The site on this HTH arsR-type domain-containing protein is largely polar and charged, so a binder must compensate for the water it strips from the surface. A loop presents D29, G30, E31 and R32, helices contribute E77, R80 and N81, and nonpolar surface is offered by residues such as I28, W71 and Y87, all numbered along the target chain.Target sequence: MQDAADDASELLKALANRHRLLILCQLIDGERSVGQLAEFLGIRDSTVSQHLALLRRDRIIAGRRDGQTIWYRIESEPARNVIAALYGSFCAV

Starting nanobody (VHH): EVQLVESGGGLVQPGGSLRLSCAASGFLFRSYGMSWVRQAPGKGLEWIGRIHVLGSTDYNPSLKSLVTISRDNSKNTLYLQMNSLRAEDTATYYCARISPSYPASRPGSIDALDYWGQGTTVTVSS

Here is the predicted structure of the unmutated complex.
Amino acid sequence: MQDAADDASELLKALANRHRLLILCQLIDGERSVGQLAEFLGIRDSTVSQHLALLRRDRIIAGRRDGQTIWYRIESEPARNVIAALYGSFCAV
Amino acid sequence: EVQLVESGGGLVQPGGSLRLSCAASGFLFRSYGMSWVRQAPGKGLEWIGRIHVLGSTDYNPSLKSLVTISRDNSKNTLYLQMNSLRAEDTATYYCARISPSYPASRPGSIDALDYWGQGTTVTVSS
């Protein structure tokens, strides 16, 4: 088991990327698909998927399948709380 | 545990104004969207509106001119300002939290709400 400092460090490393921060900002108010995230960020679906894979590996987000669409949400309460604390600087666009 | 406690209800004259409050505890208030719903005596639930984490609002079109939703994250409090009240605005008013599992692009509705307060009653009467 990692101690609490190791867990916090891994969270901060996962958040230390412009695209991943913007993805999480888009997820704070509810679920979104890869296509919706890519449209918002103005980048390729494949690039968003790479970032989602990292966030999912670290258990920051989870996906649920509904038909042919995977809906992503923030699963980590610590991540949600960090993003909410930063929102005035980064999510308020 | 998540708790939502509404207050500020009471008797008000037609044409009057009232501000309801909802005190939130047991979760990080600033990280969740919030909503107001009402139920008139003998009627179903009517969705009033919502406020997102970032402060934007959506309203039931039929109530949009009569209500304003705001939040104060430093006090963990949600507000509903109601103006020009009419007898048909007599209802129990509920504060509720928006589920983070509800699709963000979907219109607000009562189906999006995971935790509810006990309600506060507003009576509009001469």

All structures and binding effects described here are computed, not measured. Numbering runs sequentially along each chain and follows no antibody scheme. Each candidate carries mutations in the binder and is compared with the current lead, initially the starting nanobody.

## Candidate 1: P103K, A104H

In CDR3, P103 grazes target E31, R64 and W71, while A104 rests on target G30 and R32 and shares a backbone hydrogen bond with E31. The P103K/A104H variant looks like a worse binder in prediction. No reliable pose emerges, though two larger side chains may crowd the target loop.

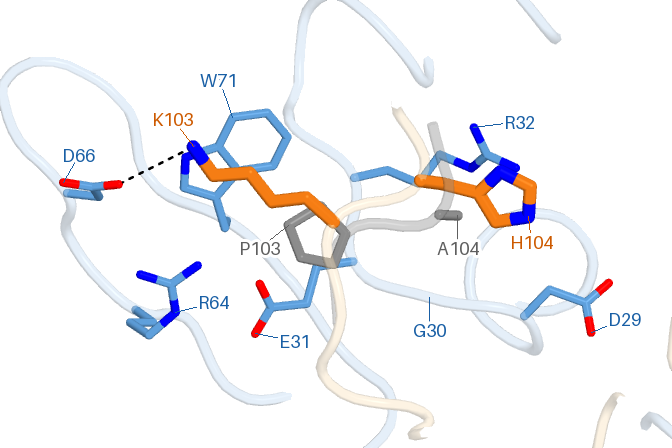
A104H and P103K near target G30, E31, R32 and W71, with old side chains gray, new ones orange and target residues blue. Here and below, any dashes link polar atoms that lie close in one sampled model; the text counts only contacts that most of the models share.

## Candidate 2: V53F, L54W, P100Q

In CDR2, V53 contacts target I28 and D29, and L54 lies against target Y87; P100 in CDR3 makes only glancing contacts. Where these mutations are made, predicted affinity slips. The placement is uncertain, so crowding by the aromatic rings is only a possibility.

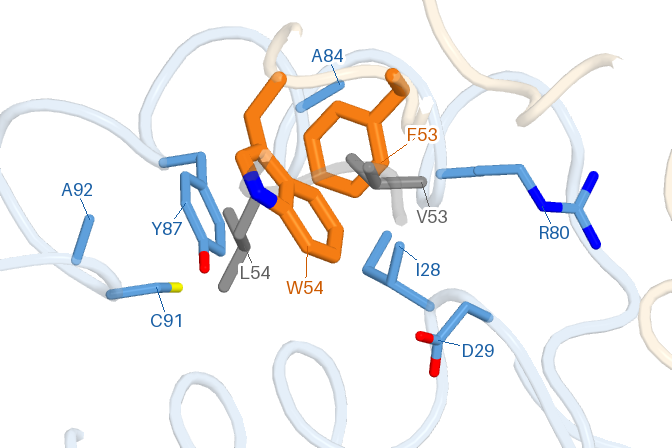
V53F and L54W beside target I28, D29 and Y87.

## Candidate 3: L28Y, R30K, P100M

In CDR1, L28 leans on target N81 and R30 skims A84 and A85, while P100 brushes target G30, E31, R73 and R80. When the three mutations are introduced, the modelled complex is weaker. There is no dependable structure to show why.

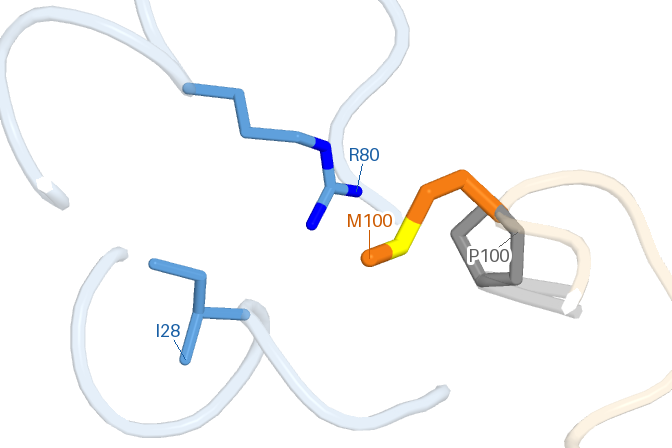
P100M with target I28 and R80.

## Candidate 4: R30Y, S101N, S105N

Binder R30 and S101 scarcely reach the target, whereas S105 hydrogen-bonds to target Q36. The binder bearing these mutations is predicted to engage less tightly than the current lead. Its contacts are unresolved, but disturbing the Q36 bond could contribute.

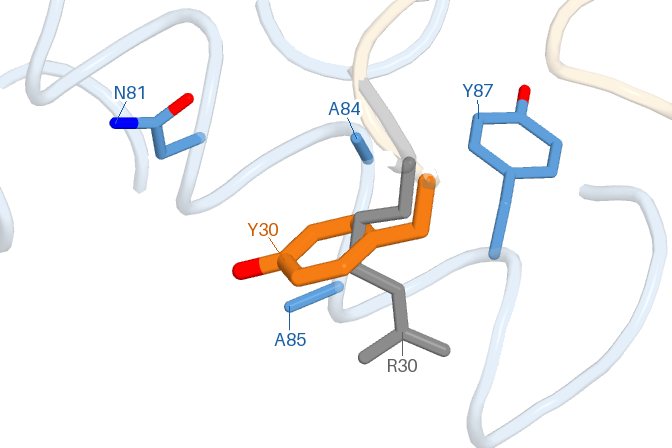
R30Y near target N81, A84, A85 and Y87.

## Candidate 5: S31D, Y32H, P103H

Binder S31 holds target R80 through packing and a backbone hydrogen bond. Y32 also lies on R80 and hydrogen-bonds to target E77, while P103 touches the target lightly. The variant looks like a worse binder in the calculation. It has no trustworthy pose; one possibility is that the smaller histidine at 32 covers R80 less well.

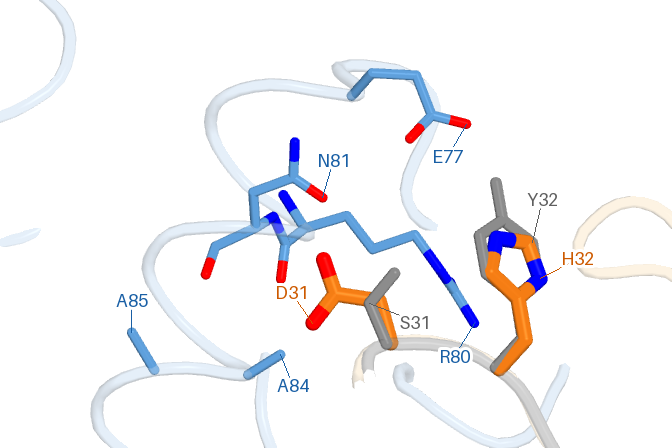
S31D and Y32H, laid onto the earlier design's pose, near target E77, R80 and N81.

## Candidate 6: R30Q, Y32W

Binder R30 sits at the edge of target A84 and A85, and Y32 spans target E77 and R80. Where R30Q and Y32W are made, predicted affinity climbs sharply, and this candidate becomes the current lead.

W32 gives up the hydrogen bond but packs against both E77 and R80. Q30 stays peripheral, and binder V53 loses its packing on target D29. The broad indole plausibly suits the aliphatic stems of the two charged side chains, although neither mutation is tested alone.

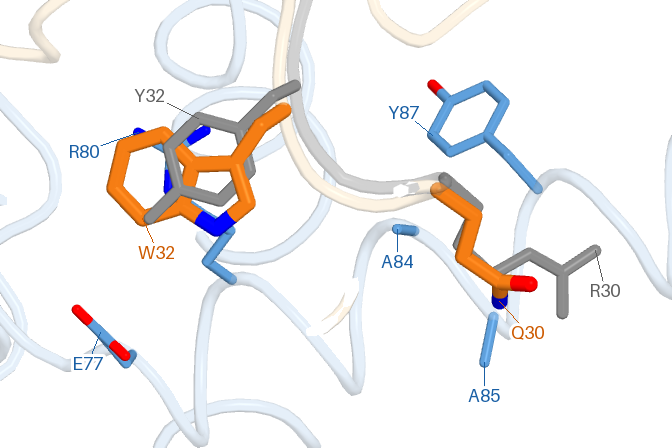
Y32W and R30Q with target E77, R80, A84 and A85.

## Candidate 7: W32Y, H52S

Binder W32 covers target E77 and R80, and H52 in CDR2 rests on target D29. When W32Y and H52S are introduced, the computed complex is much weaker. Y32 regains its bond to E77, but S52 hardly reaches D29. Binder P100 gains packing on R80 as P103 loses it on target W71. Reduced coverage at both mutated sites probably outweighs the recovered bond.

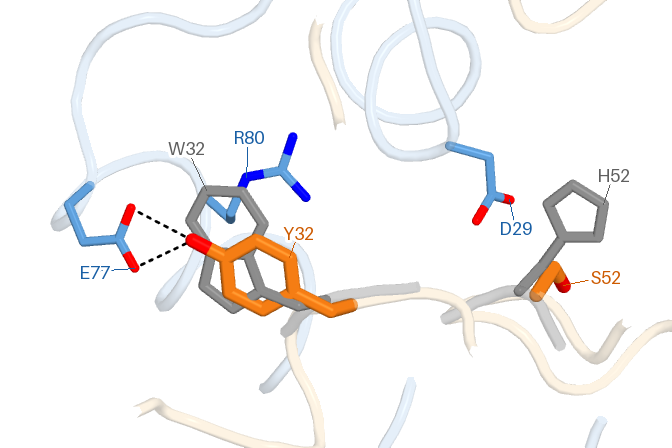
W32Y and H52S with target D29, E77 and R80.

## Candidate 8: Q30R, S105E

Binder Q30 skims target A84 and A85, and S105 bonds to target Q36. The binder bearing Q30R and S105E is expected to engage about as tightly as the current lead, which is retained. E105 forms a salt bridge with target R32, R30 stays marginal, and binder P103 loses its packing on target W71. Gains and losses may cancel.

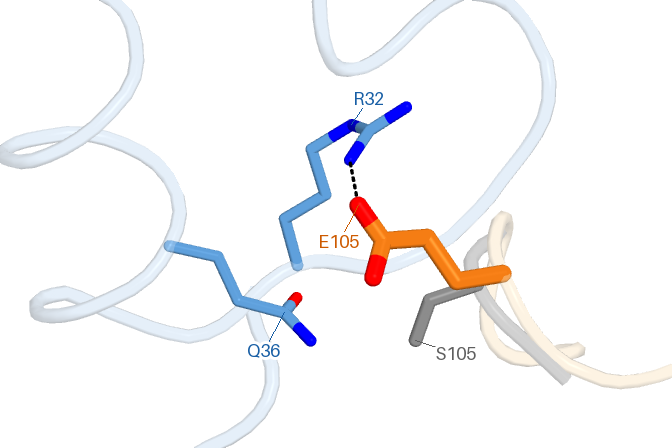
S105E with target R32 and Q36.

## Candidate 9: S31M, P100N

In the current lead, S31 packs against and hydrogen-bonds to both target R80 and N81, while P100 makes several faint contacts. The S31M/P100N variant looks like a far worse binder in prediction. No pose is secure, but methionine lacks the serine hydroxyl and may be too long to fit against the helix.

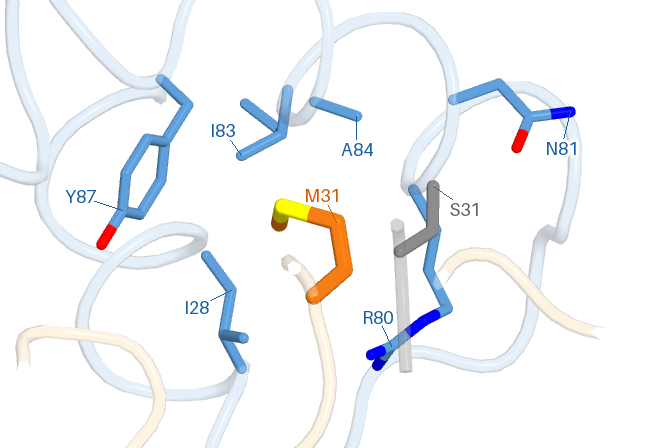
S31M near target R80, N81 and A84.

## Candidate 10: H52S, Y102V, A104P

Binder H52 meets target D29, and Y102 and A104 both pair with the backbone of target E31. Where these mutations are made, computed affinity falls steeply. S52 and V102 retain only slight contact, and both E31 bonds disappear. P104 replaces P103 against target W71, and binder V53 regains packing on D29. Proline has no amide hydrogen and restricts the chain, which may help break the pairing.

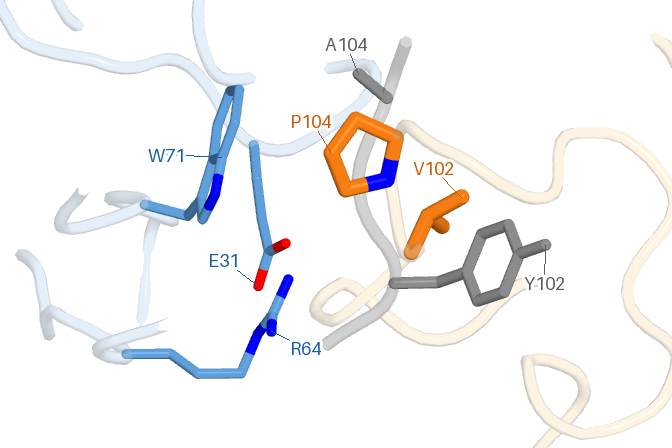
A104P and Y102V near target E31, R64 and W71, with the old binder laid onto the new pose.

## Candidate 11: L28I, W32Y, H52K

Binder L28 contacts target N81, W32 contacts E77 and R80, and H52 contacts D29. When the mutations are introduced, the predicted complex is far weaker. I28 and K52 keep the same partners, Y32 bonds to E77 and lies on R80, and binder V53 regains packing on D29. These contacts explain little, though loss of the indole is shared with candidate 7.

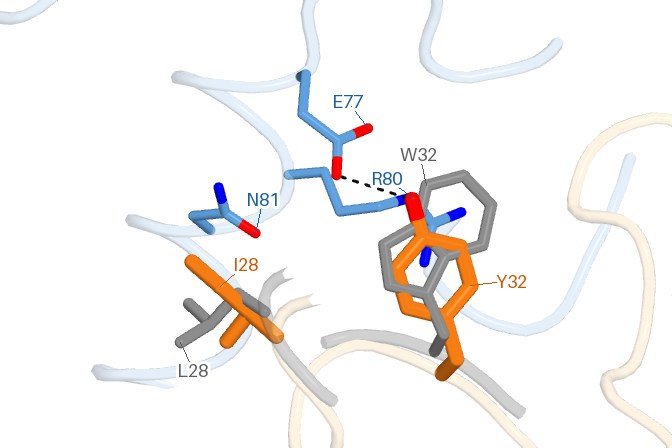
W32Y and L28I with target E77, R80 and N81.

## Candidate 12: Y102K, A104L

Binder Y102 and A104 hold the backbone of target E31, with A104 also tucked against G30 and R32. The binder bearing Y102K and A104L is modelled as engaging much less tightly. It cannot be placed with confidence; leucine may be too bulky to let the backbones meet.

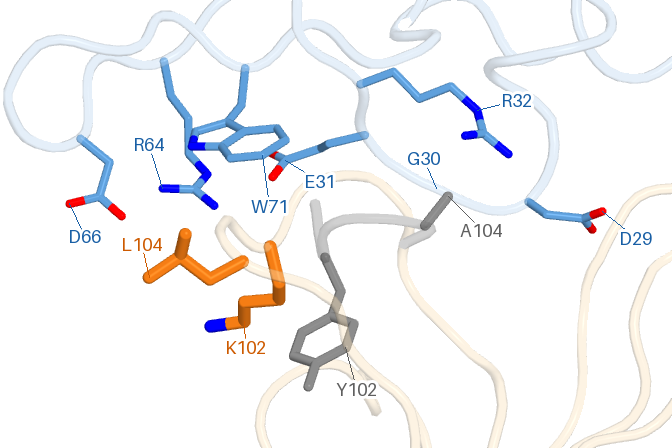
A104L and Y102K, laid onto the earlier design's pose, near target G30, E31 and R32.

## Candidate 13: W32Y, Y102V, A104P

Binder W32 lies on target E77 and R80, while Y102 and A104 bond to target E31. This variant looks like a much poorer binder in the calculation. Its geometry is undetermined, perhaps because the helix and loop contacts are disturbed together.

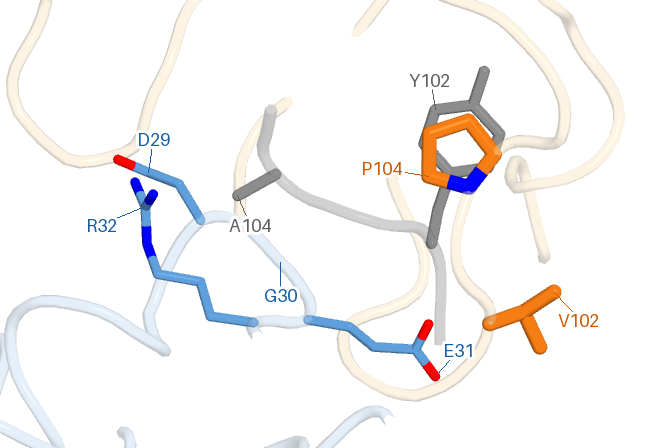
A104P and Y102V, laid onto the earlier design's pose, beside target D29 to R32.

## Candidate 14: L54I, P100N, Y102F

Binder L54 rests on target Y87, P100 grazes target I74 among others, and Y102 pairs with target E31. Where these mutations are made, expected affinity slips. I54 and F102 preserve their contacts, N100 hydrogen-bonds to the I74 backbone, and binder A104 gains packing on target D29. However, binder V53 loses its backbone bond to D29. Removing proline may loosen CDR3 at a cost that the new bond does not repay.

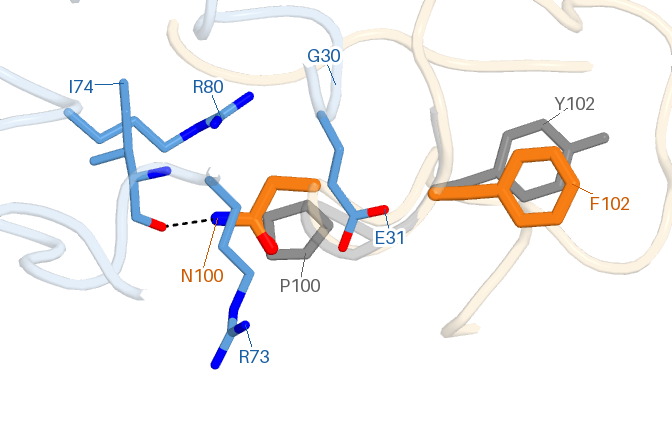
P100N and Y102F with target E31, R73, I74 and R80.

## Candidate 15: L28V, S105E

Binder L28 leans on target N81, and S105 hydrogen-bonds to target Q36. When L28V and S105E are introduced, the modelled complex is tighter, and both pass into the current lead.

V28 still meets N81, and E105 exchanges the Q36 bond for a salt bridge with target R32. Charge pairing is an attractive explanation, but the same bridge brings no net gain in candidate 8. Either V28 contributes here or Q30R offsets a benefit there.

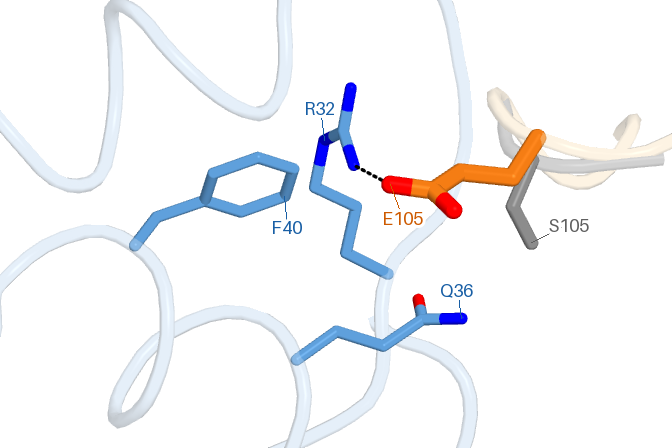
S105E near target R32, Q36 and F40.

## Candidate 16: V28I, P100L, Y102A

Binder V28 touches target N81, P100 brushes target I74 and R80, and Y102 bonds to target E31. The variant looks like a far worse binder in prediction. No credible pose results, but losing both the proline and the aromatic ring could unsettle CDR3.

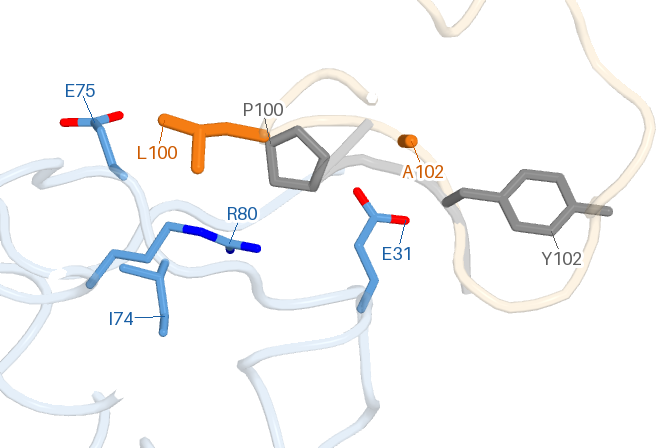
P100L and Y102A with target E31, I74, E75 and R80.

## Candidate 17: W32Y, Y102V, E105S

Binder W32 covers target E77 and R80, Y102 pairs with target E31, and E105 bridges to target R32. Where these mutations are made, predicted affinity drops markedly. Y32 bonds to E77 and lies on R80, and V102 keeps the backbone bond, but S105 finds no stable partner. Losing the indole and the salt bridge together is a likely cause.

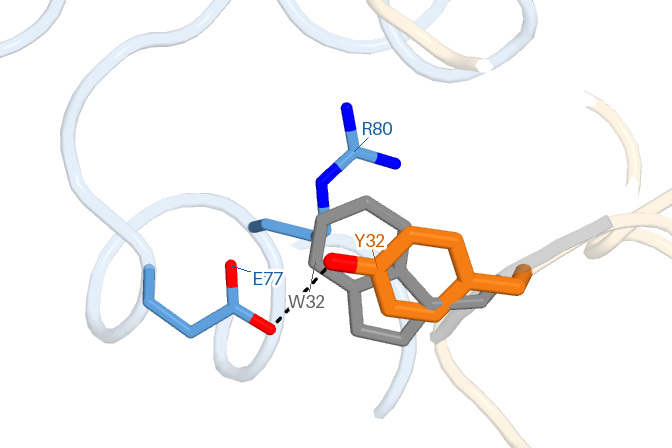
W32Y with target E77 and R80.

## Candidate 18: S31E, S101L

Binder S31 bonds to target R80 and N81, while S101 skims target E31, R64 and R73. The binder bearing S31E and S101L is computed to engage far less tightly. The pose is unreliable. Despite the nearby positive charge of R80, glutamate may not fit where serine does, consistent with the aspartate and methionine variants.

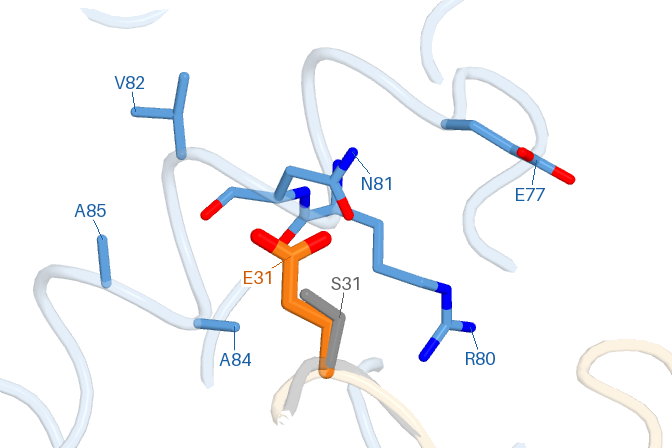
S31E, laid onto the earlier design's pose, near target E77, R80 and N81.

## Candidate 19: L54S, I98N, I110V

Binder L54 now lies against target Y87 and A92, whereas I98 and I110 in CDR3 have no persistent target contact. When these mutations are introduced, the predicted complex is tighter, and all three are kept. S54 still meets Y87 but no longer packs on A92, and N98 and V110 remain off the interface. The contacts do not explain the gain, which might reflect a change in loop conformation.

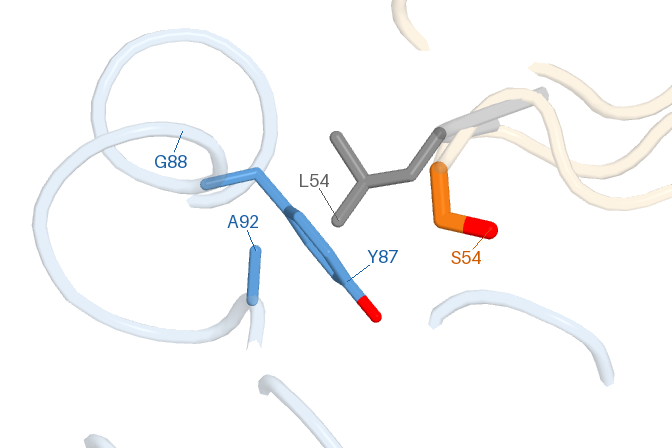
L54S with target Y87, G88 and A92.

## The resulting interface

Candidate 19 is the best design overall, with a confidently modelled interface and predicted binding far better than that of the start. It carries L28V, R30Q, Y32W, L54S, I98N, S105E and I110V.

Final sequence: EVQLVESGGGLVQPGGSLRLSCAASGFVFQSWGMSWVRQAPGKGLEWIGRIHVSGSTDYNPSLKSLVTISRDNSKNTLYLQMNSLRAEDTATYYCARNSPSYPAERPGSVDALDYWGQGTTVTVSS

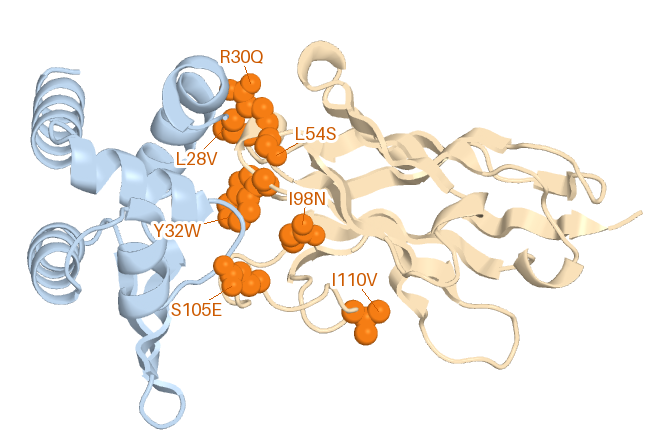
The final complex, with the target pale blue, the binder pale orange and side chains that differ from the start as orange spheres.

Because every candidate combines mutations, preferences at single positions remain inferences. Against target E77, R80 and N81, the predictions favor a small hydrogen-bonding serine at binder position 31 and a broad tryptophan at 32, with valine sufficient at 28. In CDR2, they favor keeping H52 on target D29 and V53 on target I28, with its backbone bond to D29. Position 54 needs no large side chain to meet target Y87.

Along the target loop, the predictions favor backbone pairing with E31 through an aromatic residue at binder position 102 and a small alanine at 104. Prolines at 100 and 103 accompany this arrangement, the latter against target W71, and glutamate at 105 complements target R32. The changes they disfavor are larger residues at binder positions 31 and 104, smaller rings at 32, bulky aromatics at 53 and 54 together, and replacement of P100.